Side-chain swaps in a minibinder against an SDR family oxidoreductase

The target is an SDR family NAD(P)-dependent oxidoreductase from Actinomycetes.

Target sequence: MDDPEADTAAMDRMHATNYRGVIAIIRAASRVLRANGRIITVRTGFGTRVGTPGVADYAASKSGVERYTMGAARDLGSRGITANVVQAGLMEGGMETEPEVLEALLSTLSLQRKGHPREIAAAIAFLASPAASYVTGAVLDAHGGYNA

Starting binder sequence: MRLFIFKNKDDKDLVVITIPDDDDLAAELSQPPNPDYEKVSKDDEDYEEFIELFKELMESGEIDPEDFEFDFN

Predicted structure:
Amino acid sequence: MDDPEADTAAMDRMHATNYRGVIAIIRAASRVLRANGRIITVRTGFGTRVGTPGVADYAASKSGVERYTMGAARDLGSRGITANVVQAGLMEGGMETEPEVLEALLSTLSLQRKGHPREIAAAIAFLASPAASYVTGAVLDAHGGYNA
Amino acid sequence: MRLFIFKNKDDKDLVVITIPDDDDLAAELSQPPNPDYEKVSKDDEDYEEFIELFKELMESGEIDPEDFEFDFN
């Protein structure tokens, strides 16, 4: 629901950072990358369910980056360049959460634990490698089964 | 947001990685994603080209330097 007192400047800044700025970086990368290059964008997946008020703009910017990445993959594929998103889940060392809320969140994950940053880095390392040459336009979910 | 640029040691292929502003994940990327890659150094032509493009984006307002930073050699 659109609140007439909504902080539109905060919404615009979120779009500028999470959507327009990320897209600008992907465009810049496409100008510098050589054949067989890699574009990898990591996004957090926590809080991406559209089931609470006030997340419409965030959900839109997240989906927009994913869809833009698919378009970039299509546009750059003839150069052997792959473009992918890593959807990272709840990681150790992140935002502090009340123990009760944290326990409930972990229970919804297939792996029932936080991930470690090195586990996200491992997904990035695969997508960066020559072994991932057929993976493009993908969203690789590294979130412990949050969407499962 | 943080940006990392790595270059393959043999064929010079580039990898551009954008991550959320997370110190622990950034620390994991302080090393290349695999042994065949190295961070792009500040005296590399590819570094200069990326920095010039990044400055253009900041000047045009497409990115805000408060929200984005480069993290490489």

All structures and binding effects here, however plausible, are predictions and have not been measured.

Step 1. Gln31, in the binder's first helix, makes no steady contact with the target. Is the Gln31→Lys variant predicted to bind more tightly than the starting design?

Result: No, less tightly, so the start remains the running best. Lys31 makes no steady contact either. Elsewhere, binder Glu28 loses target Ala121 and binder Phe50 gains target Ala28, changes that do not clearly explain the decline.

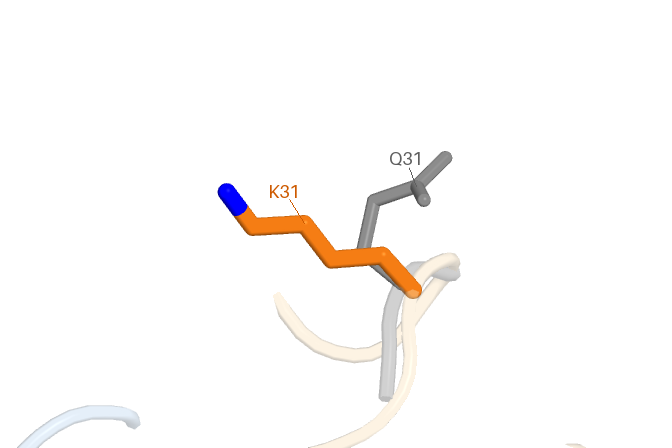
Gln31→Lys, with the old side chain gray and the new one orange; target residues, blue in the close-ups, are too distant to appear here. The close-ups each come from a single predicted structure, whose polar contacts are dashed; the description keeps to bonds found in a majority of the models.

Step 2. Phe70, in the binder's fourth strand, has no lasting target contact. Is predicted binding preserved, improved or reduced following Phe70→Leu?

Result: Preserved, and the swap is not kept. Leu70 also stays off the target, which probably makes the smaller side chain tolerable. A salt bridge appears between binder Glu56 and target Arg31 without evident benefit.

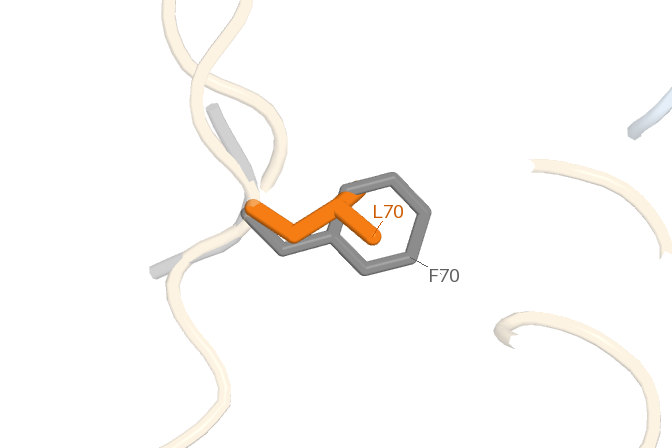
Phe70→Leu, with no target residue near enough to draw.

Step 3. Leu25, in the binder's first helix, rests against target Ile120 and Ala121. How does predicted affinity change with Leu25→Val?

Result: It falls sharply, and no reliable bound arrangement emerges. Valine is shorter and less suited to a helix, so it may fail to reach this hydrophobic patch or unsettle the helix covering it.

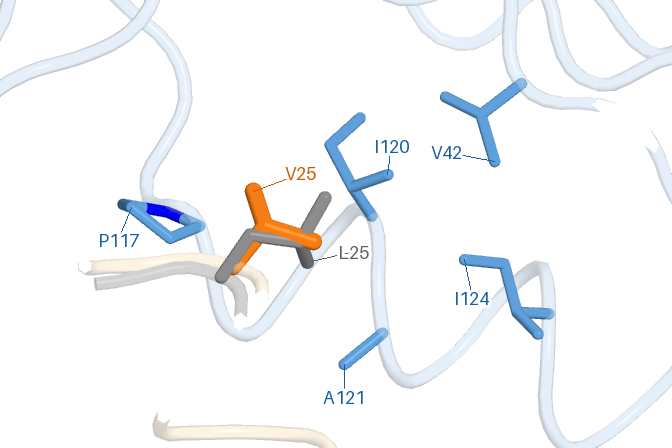
Leu25→Val beside target Pro117, Ile120, Ala121 and Ile124.

Step 4. Ile19 touches target Val42 at the end of the binder's second strand, whose backbone pairs with a target strand. Does Ile19→Leu leave predicted binding intact?

Result: No, it severely impairs it, and the binder cannot be placed with confidence. The two residues are the same size, so shape is the likely issue: isoleucine branches next to the backbone, which suits a strand and may fit Val42 better.

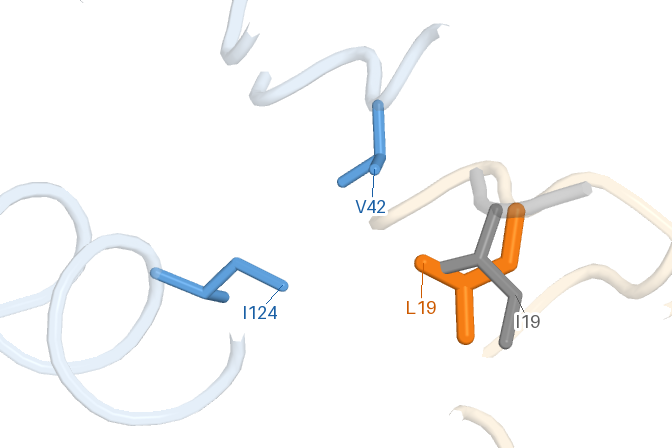
Ile19→Leu beside target Val42 and Ile124.

Step 5. Glu28, in the binder's first helix, lies against target Pro117, Arg118 and Ala121. Is Glu28→Pro a predicted upgrade over the running best?

Result: No, it is a large downgrade, with no dependable complex. Proline lacks the backbone NH needed for helical hydrogen bonding and probably distorts this contact helix.

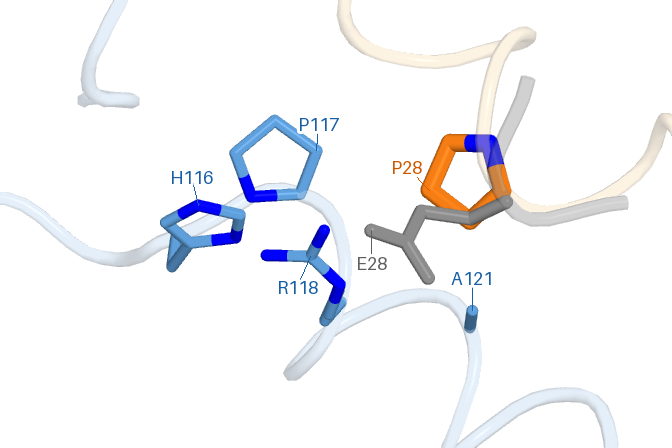
Glu28→Pro near target Pro117, Arg118 and Ala121.

Step 6. Later in that helix, binder Pro32 has no steady target contact, while Pro33 touches target Ala125 and Ala128. Would a variant with Pro32→Ala and Pro33→Leu be expected to bind better or worse than the running best?

Result: Better, and it becomes the running best. Ala32 now meets target Ala121, which binder Glu28 leaves, and the new Leu33 sits on target Ala125. Binder Leu14, Phe50 and Ile63 also gain contacts with target Arg34, Ala28 and Ala24, respectively. Removing the prolines plausibly lets a more regular helix cover the alanine-rich surface, though neither swap can be credited alone.

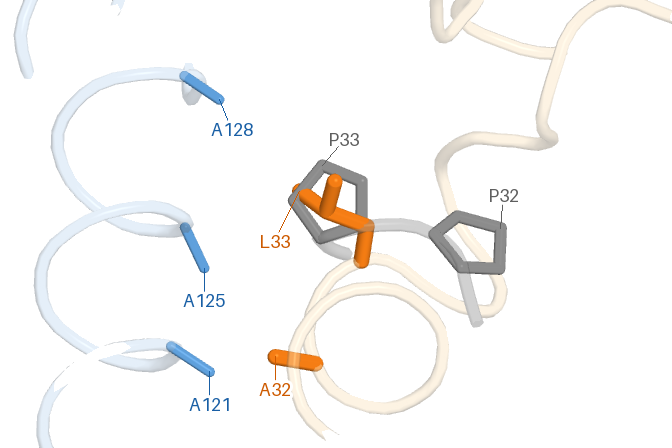
Pro32→Ala and Pro33→Leu facing target Ala121, Ala125 and Ala128.

Step 7. Binder Glu28 now contacts target Pro117 and Arg118, and binder Asp67, in a loop, only grazes target Thr17. With Glu28→Asn and Asp67→Ile, is the variant predicted to bind more tightly than the running best?

Result: No, about as tightly, and neither swap is kept. Asn28 retains both contacts, Ile67 settles against Thr17, and binder Phe68 gains target Asn18 and Val22. Neither acid appears essential, although opposing effects could be cancelling.

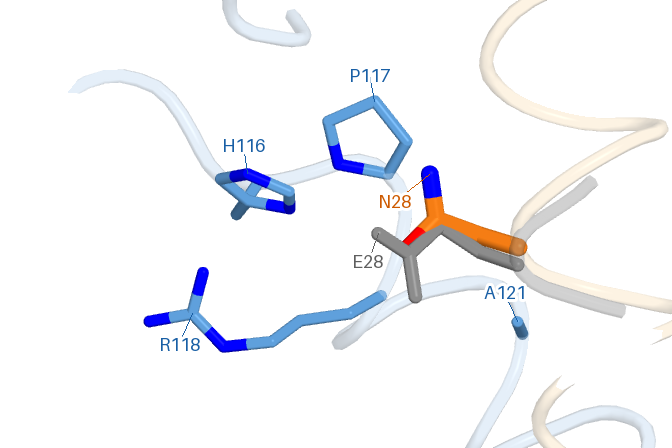
Glu28→Asn near target Pro117, Arg118 and Ala121.

Step 8. Glu62, in a binder loop, brushes target Arg20 and Gly21. Is modelled binding preserved, improved or reduced following Glu62→Asp?

Result: Preserved, so the running best stands. Asp62 makes only glancing contact with target Ala16 and Arg20. Shortening a loosely engaged side chain while keeping its charge probably changes little.

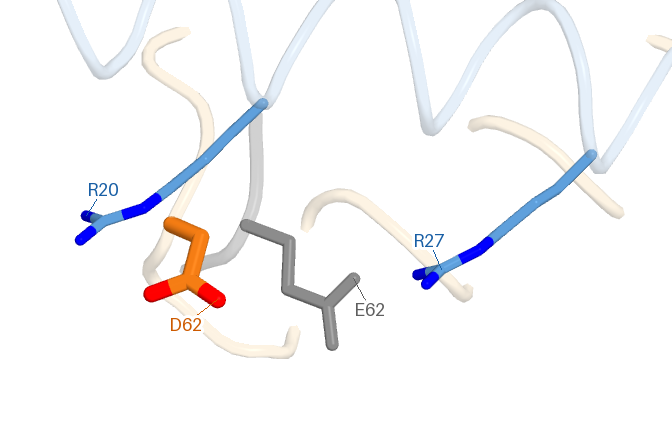
Glu62→Asp near target Arg20 and Arg27.

Step 9. Binder Glu28 touches target Pro117 and Arg118, while Leu53, in the binder's second helix, touches target Ala28 and Arg31. What happens to predicted affinity with Glu28→Ala and Leu53→Ile?

Result: It holds steady, and the pair is not adopted. Both new residues keep the same partners, and binder Met1 gains target Thr17. Apparently a small side chain can serve at position 28, at least while position 53 keeps its hydrophobic bulk.

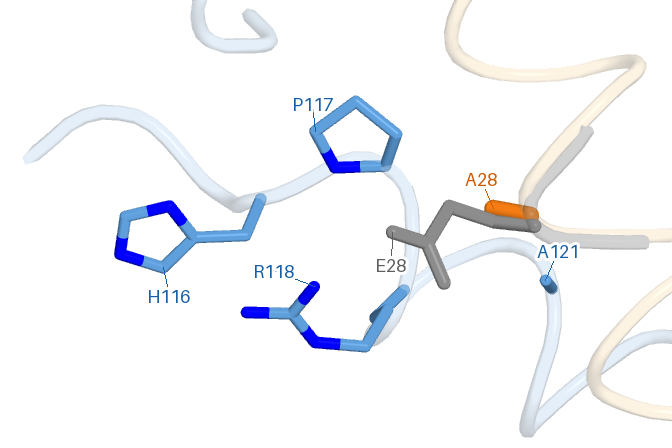
Glu28→Ala near target Pro117, Arg118 and Ala121.

Step 10. The running best still has Glu28 against target Pro117 and Arg118. Does Glu28→Leu leave predicted binding intact?

Result: No, it impairs it. Leu28 touches the same residues, so the contacts do not explain the loss. Since asparagine and alanine were tolerated within paired swaps, a bulky nonpolar group beside Arg118 may matter more than the missing charge.

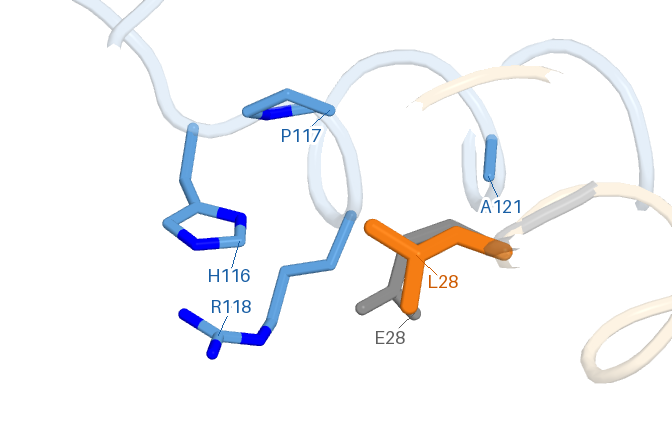
Glu28→Leu near target Pro117, Arg118 and Ala121.

Step 11. At the start of the binder's second strand, Lys12 makes a backbone hydrogen bond with target Arg34, and Asp13 skims target Ala35 and Asn36. Is Lys12→Gln with Asp13→Val a predicted upgrade?

Result: No, it is a downgrade. Gln12 only grazes Arg34 and Ala35, while Val13 rests on Asn36. Binder Asp11 takes over the hydrogen bond to Arg34 and adds a salt bridge, so the new contacts do not ensure a gain. Valine may suit this polar loop poorly, but the two swaps cannot be separated.

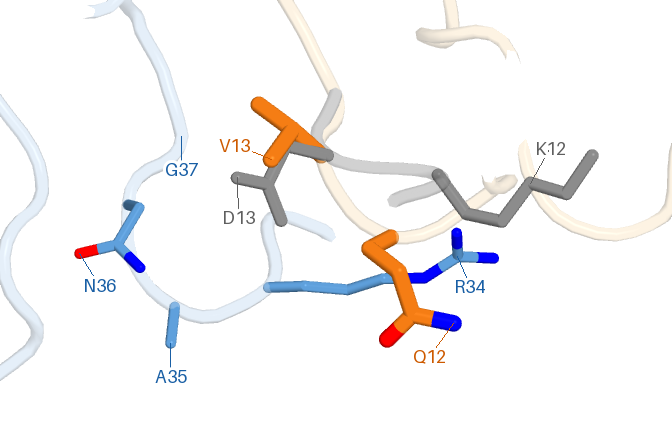
Lys12→Gln and Asp13→Val beside target Arg34, Ala35 and Asn36.

Step 12. Val40, in a binder loop, has no steady target contact. Would the Val40→Leu variant be expected to bind better or worse than the running best?

Result: Better, and it becomes the running best, joining the swaps from step 6. Leu40 makes no steady contact either, while binder Phe50 loses target Ala28 and Ala29 and binder Ile63 loses target Ala24. These contacts do not account for the gain; improved packing within the binder is one possibility.

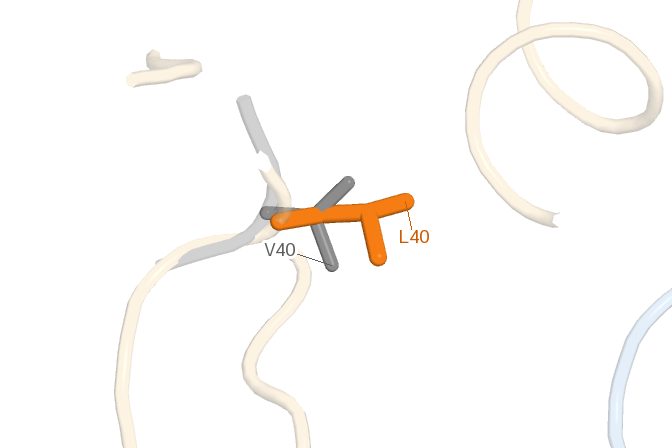
Val40→Leu, with no target residue within drawing distance.

Step 13. Binder Glu28 touches target Pro117 and Arg118, and binder Leu53 now lies on target Arg31 and Val32. With Glu28→Leu and Leu53→Gly, is the variant predicted to bind more tightly than the running best?

Result: No, far less tightly. The binder shifts, bringing Leu28 to target Val32 and leaving Gly53 just within reach of target Arg118 and Ala121. Binder Asp24 and Leu25 lose target Pro117. Leu28 was already unfavorable in step 10, and glycine probably adds to the cost by removing a packing side chain and loosening the helix.

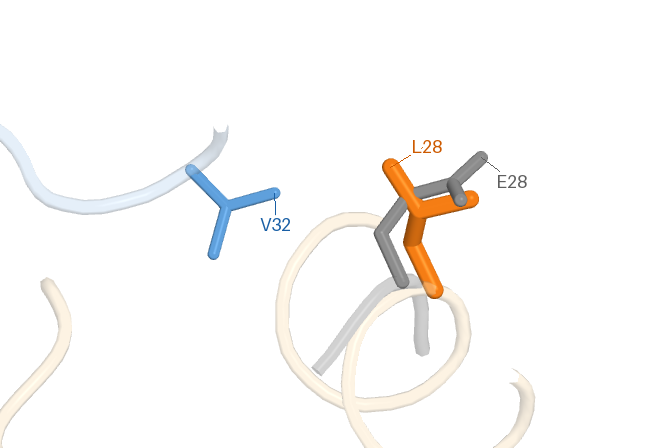
Glu28→Leu near target Val32, with the old binder overlaid on the new pose.

Step 14. Leu14, in the binder's second strand, rests on target Arg34 and shares backbone hydrogen bonding with target Arg38. Binder Ile63, in a loop, touches target Gly21. Is predicted binding preserved, improved or reduced following Leu14→Ala and Ile63→Leu?

Result: Greatly reduced. The binder docks differently, with Ala14 pairing with target Val42 and Leu63 touching target Ser129. The original strand pairing seems lost, though this variant cannot show which swap is responsible.

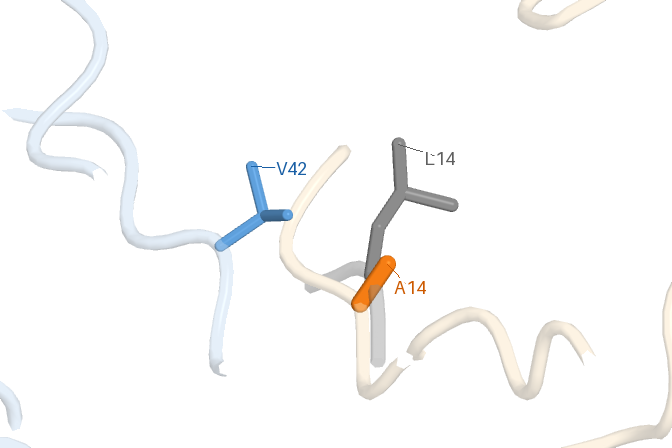
Leu14→Ala near target Val42, with the old binder superimposed on the new pose.

Step 15. Binder Leu14 contacts target Arg34 and Arg38, whereas Ile51, in the binder's second helix, has no steady target partner. How does predicted affinity change with Leu14→Ala and Ile51→Lys?

Result: It falls steeply. The binder moves, and neither new residue holds a steady contact. Binder Lys12 loses its hydrogen bond to target Arg34, and binder Leu53 leaves target Arg31. Suspicion falls on the swap shared with step 14, although Lys51 might also disturb the binder's fold.

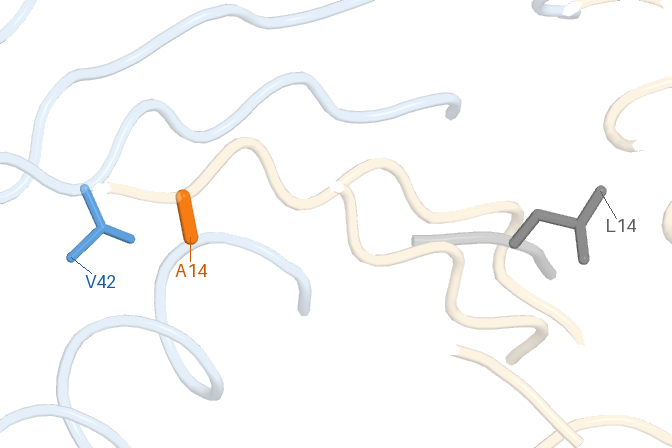
Leu14→Ala near target Val42, with the old binder laid over the new pose.

Step 16. Binder Leu14 lies against target Arg34, its backbone bonded to target Arg38. Does Leu14→Ala alone leave predicted binding intact?

Result: No, it impairs it badly, so this swap could suffice to explain the previous two losses. Ala14 pairs with target Val42, and the bond from binder Lys12 to Arg34 disappears. Alanine can make the same backbone bonds as leucine, which suggests that the larger side chain keeps the strands in register.

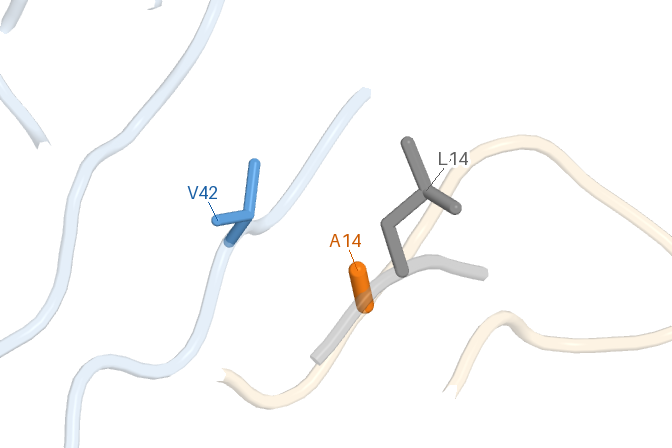
Leu14→Ala alone near target Val42, with the old binder aligned to the new pose.

Step 17. Leu29, in the binder's first helix, touches target Ile124. Binder Glu62 now rests on target Ala24 and forms a salt bridge with target Arg27. Is Leu29→Trp with Glu62→Leu a predicted upgrade?

Result: No, it is a major downgrade that yields no trustworthy complex. Tryptophan may be too large for the space beside Ile124, and leucine cannot form the salt bridge. Either or both could be responsible.

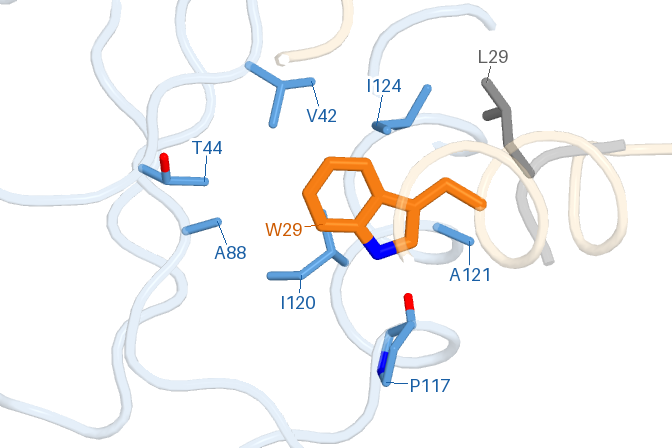
Leu29→Trp near target Val42, Ile120, Ala121 and Ile124.

Step 18. Val16, in the binder's second strand, contacts target Ala29 and Leu33 and pairs through its backbone with target Arg38 and Ile40. Glu56, in the binder's second helix, forms a salt bridge with target Arg31. Would a variant with Val16→Lys and Glu56→Tyr be expected to bind better or worse?

Result: Much worse, with no binding mode confidently predicted. Lysine would put a charge in a hydrophobic site and tyrosine would remove a salt bridge. Burying the charge seems the likelier cause, but neither swap is tested alone.

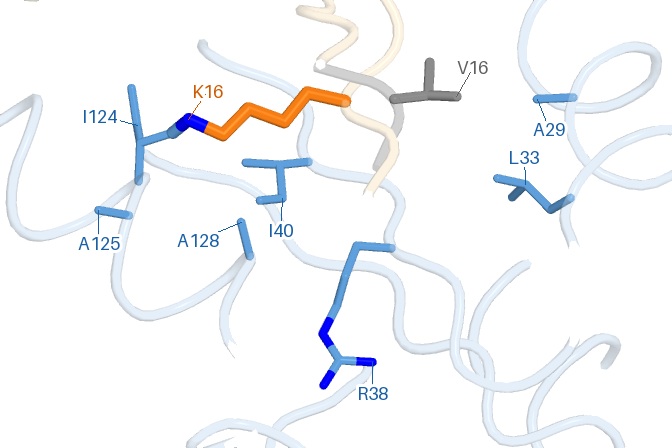
Val16→Lys near target Ala29, Leu33, Arg38 and Ile40.

Step 19. Binder Glu28 remains against target Pro117 and Arg118. Is the Glu28→Met variant predicted to bind more tightly than the running best?

Result: No, far less tightly, and its placement is uncertain. Together with the leucine result, this suggests that large nonpolar side chains suit the site poorly, though the size of the loss is unexplained.

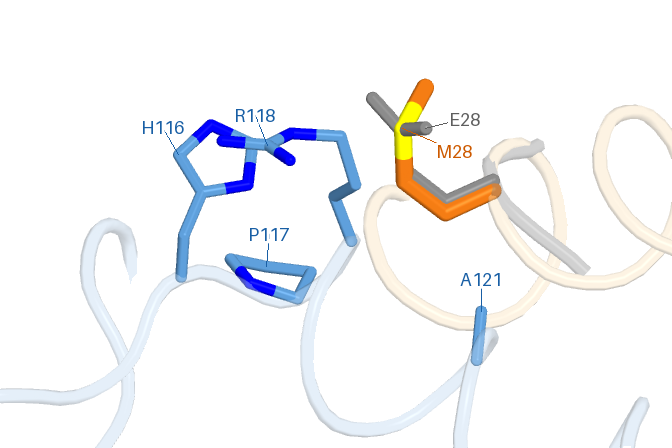
Glu28→Met near target Pro117, Arg118 and Ala121.

The best design overall comes from step 12 and carries Pro32→Ala, Pro33→Leu and Val40→Leu. It is predicted to bind far better than the start, with a confidently modelled interface.

Final binder sequence: MRLFIFKNKDDKDLVVITIPDDDDLAAELSQALNPDYEKLSKDDEDYEEFIELFKELMESGEIDPEDFEFDFN

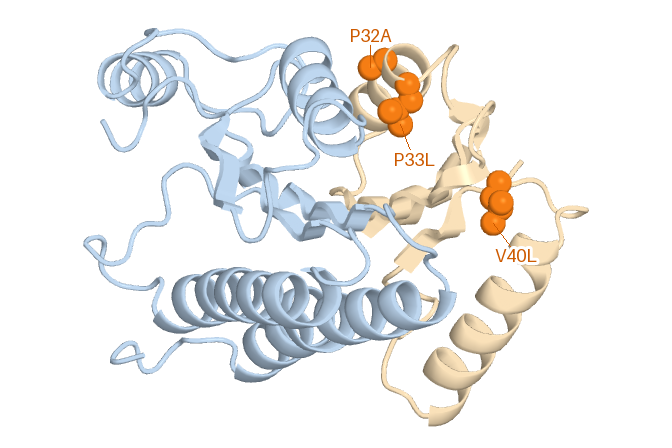
The final complex, with the target pale blue, the binder pale orange and the side chains that differ from the start as orange spheres.

The predictions favor a binder strand that pairs with target Arg38, Ile40 and Val42, flanked by helices that cover the neighboring hydrophobic surfaces. On that strand they favor leucine at binder position 14 and isoleucine at 19, with the nonpolar Val16 retained against target Ala29 and Leu33. In the first helix, they favor Leu25 against target Ile120 and Ala121, with Leu29 retained on target Ile124, and Ala32 and Leu33 together over target Ala121 and Ala125. Binder position 28 accepts glutamate and, within paired swaps, asparagine or alanine.

On the other flank, leucine or isoleucine serves at binder position 53. The best design also has Glu56 and Glu62 paired with target Arg31 and Arg27, although neither salt bridge is shown to be essential. Leucine is preferred to valine at binder position 40, away from the interface. The predictions argue against shrinking binder Leu14 or Leu25, reshaping Ile19, and placing proline, leucine or methionine at 28. On the weaker evidence of paired swaps, they also discourage a charge at 16, tryptophan at 29 and glycine at 53.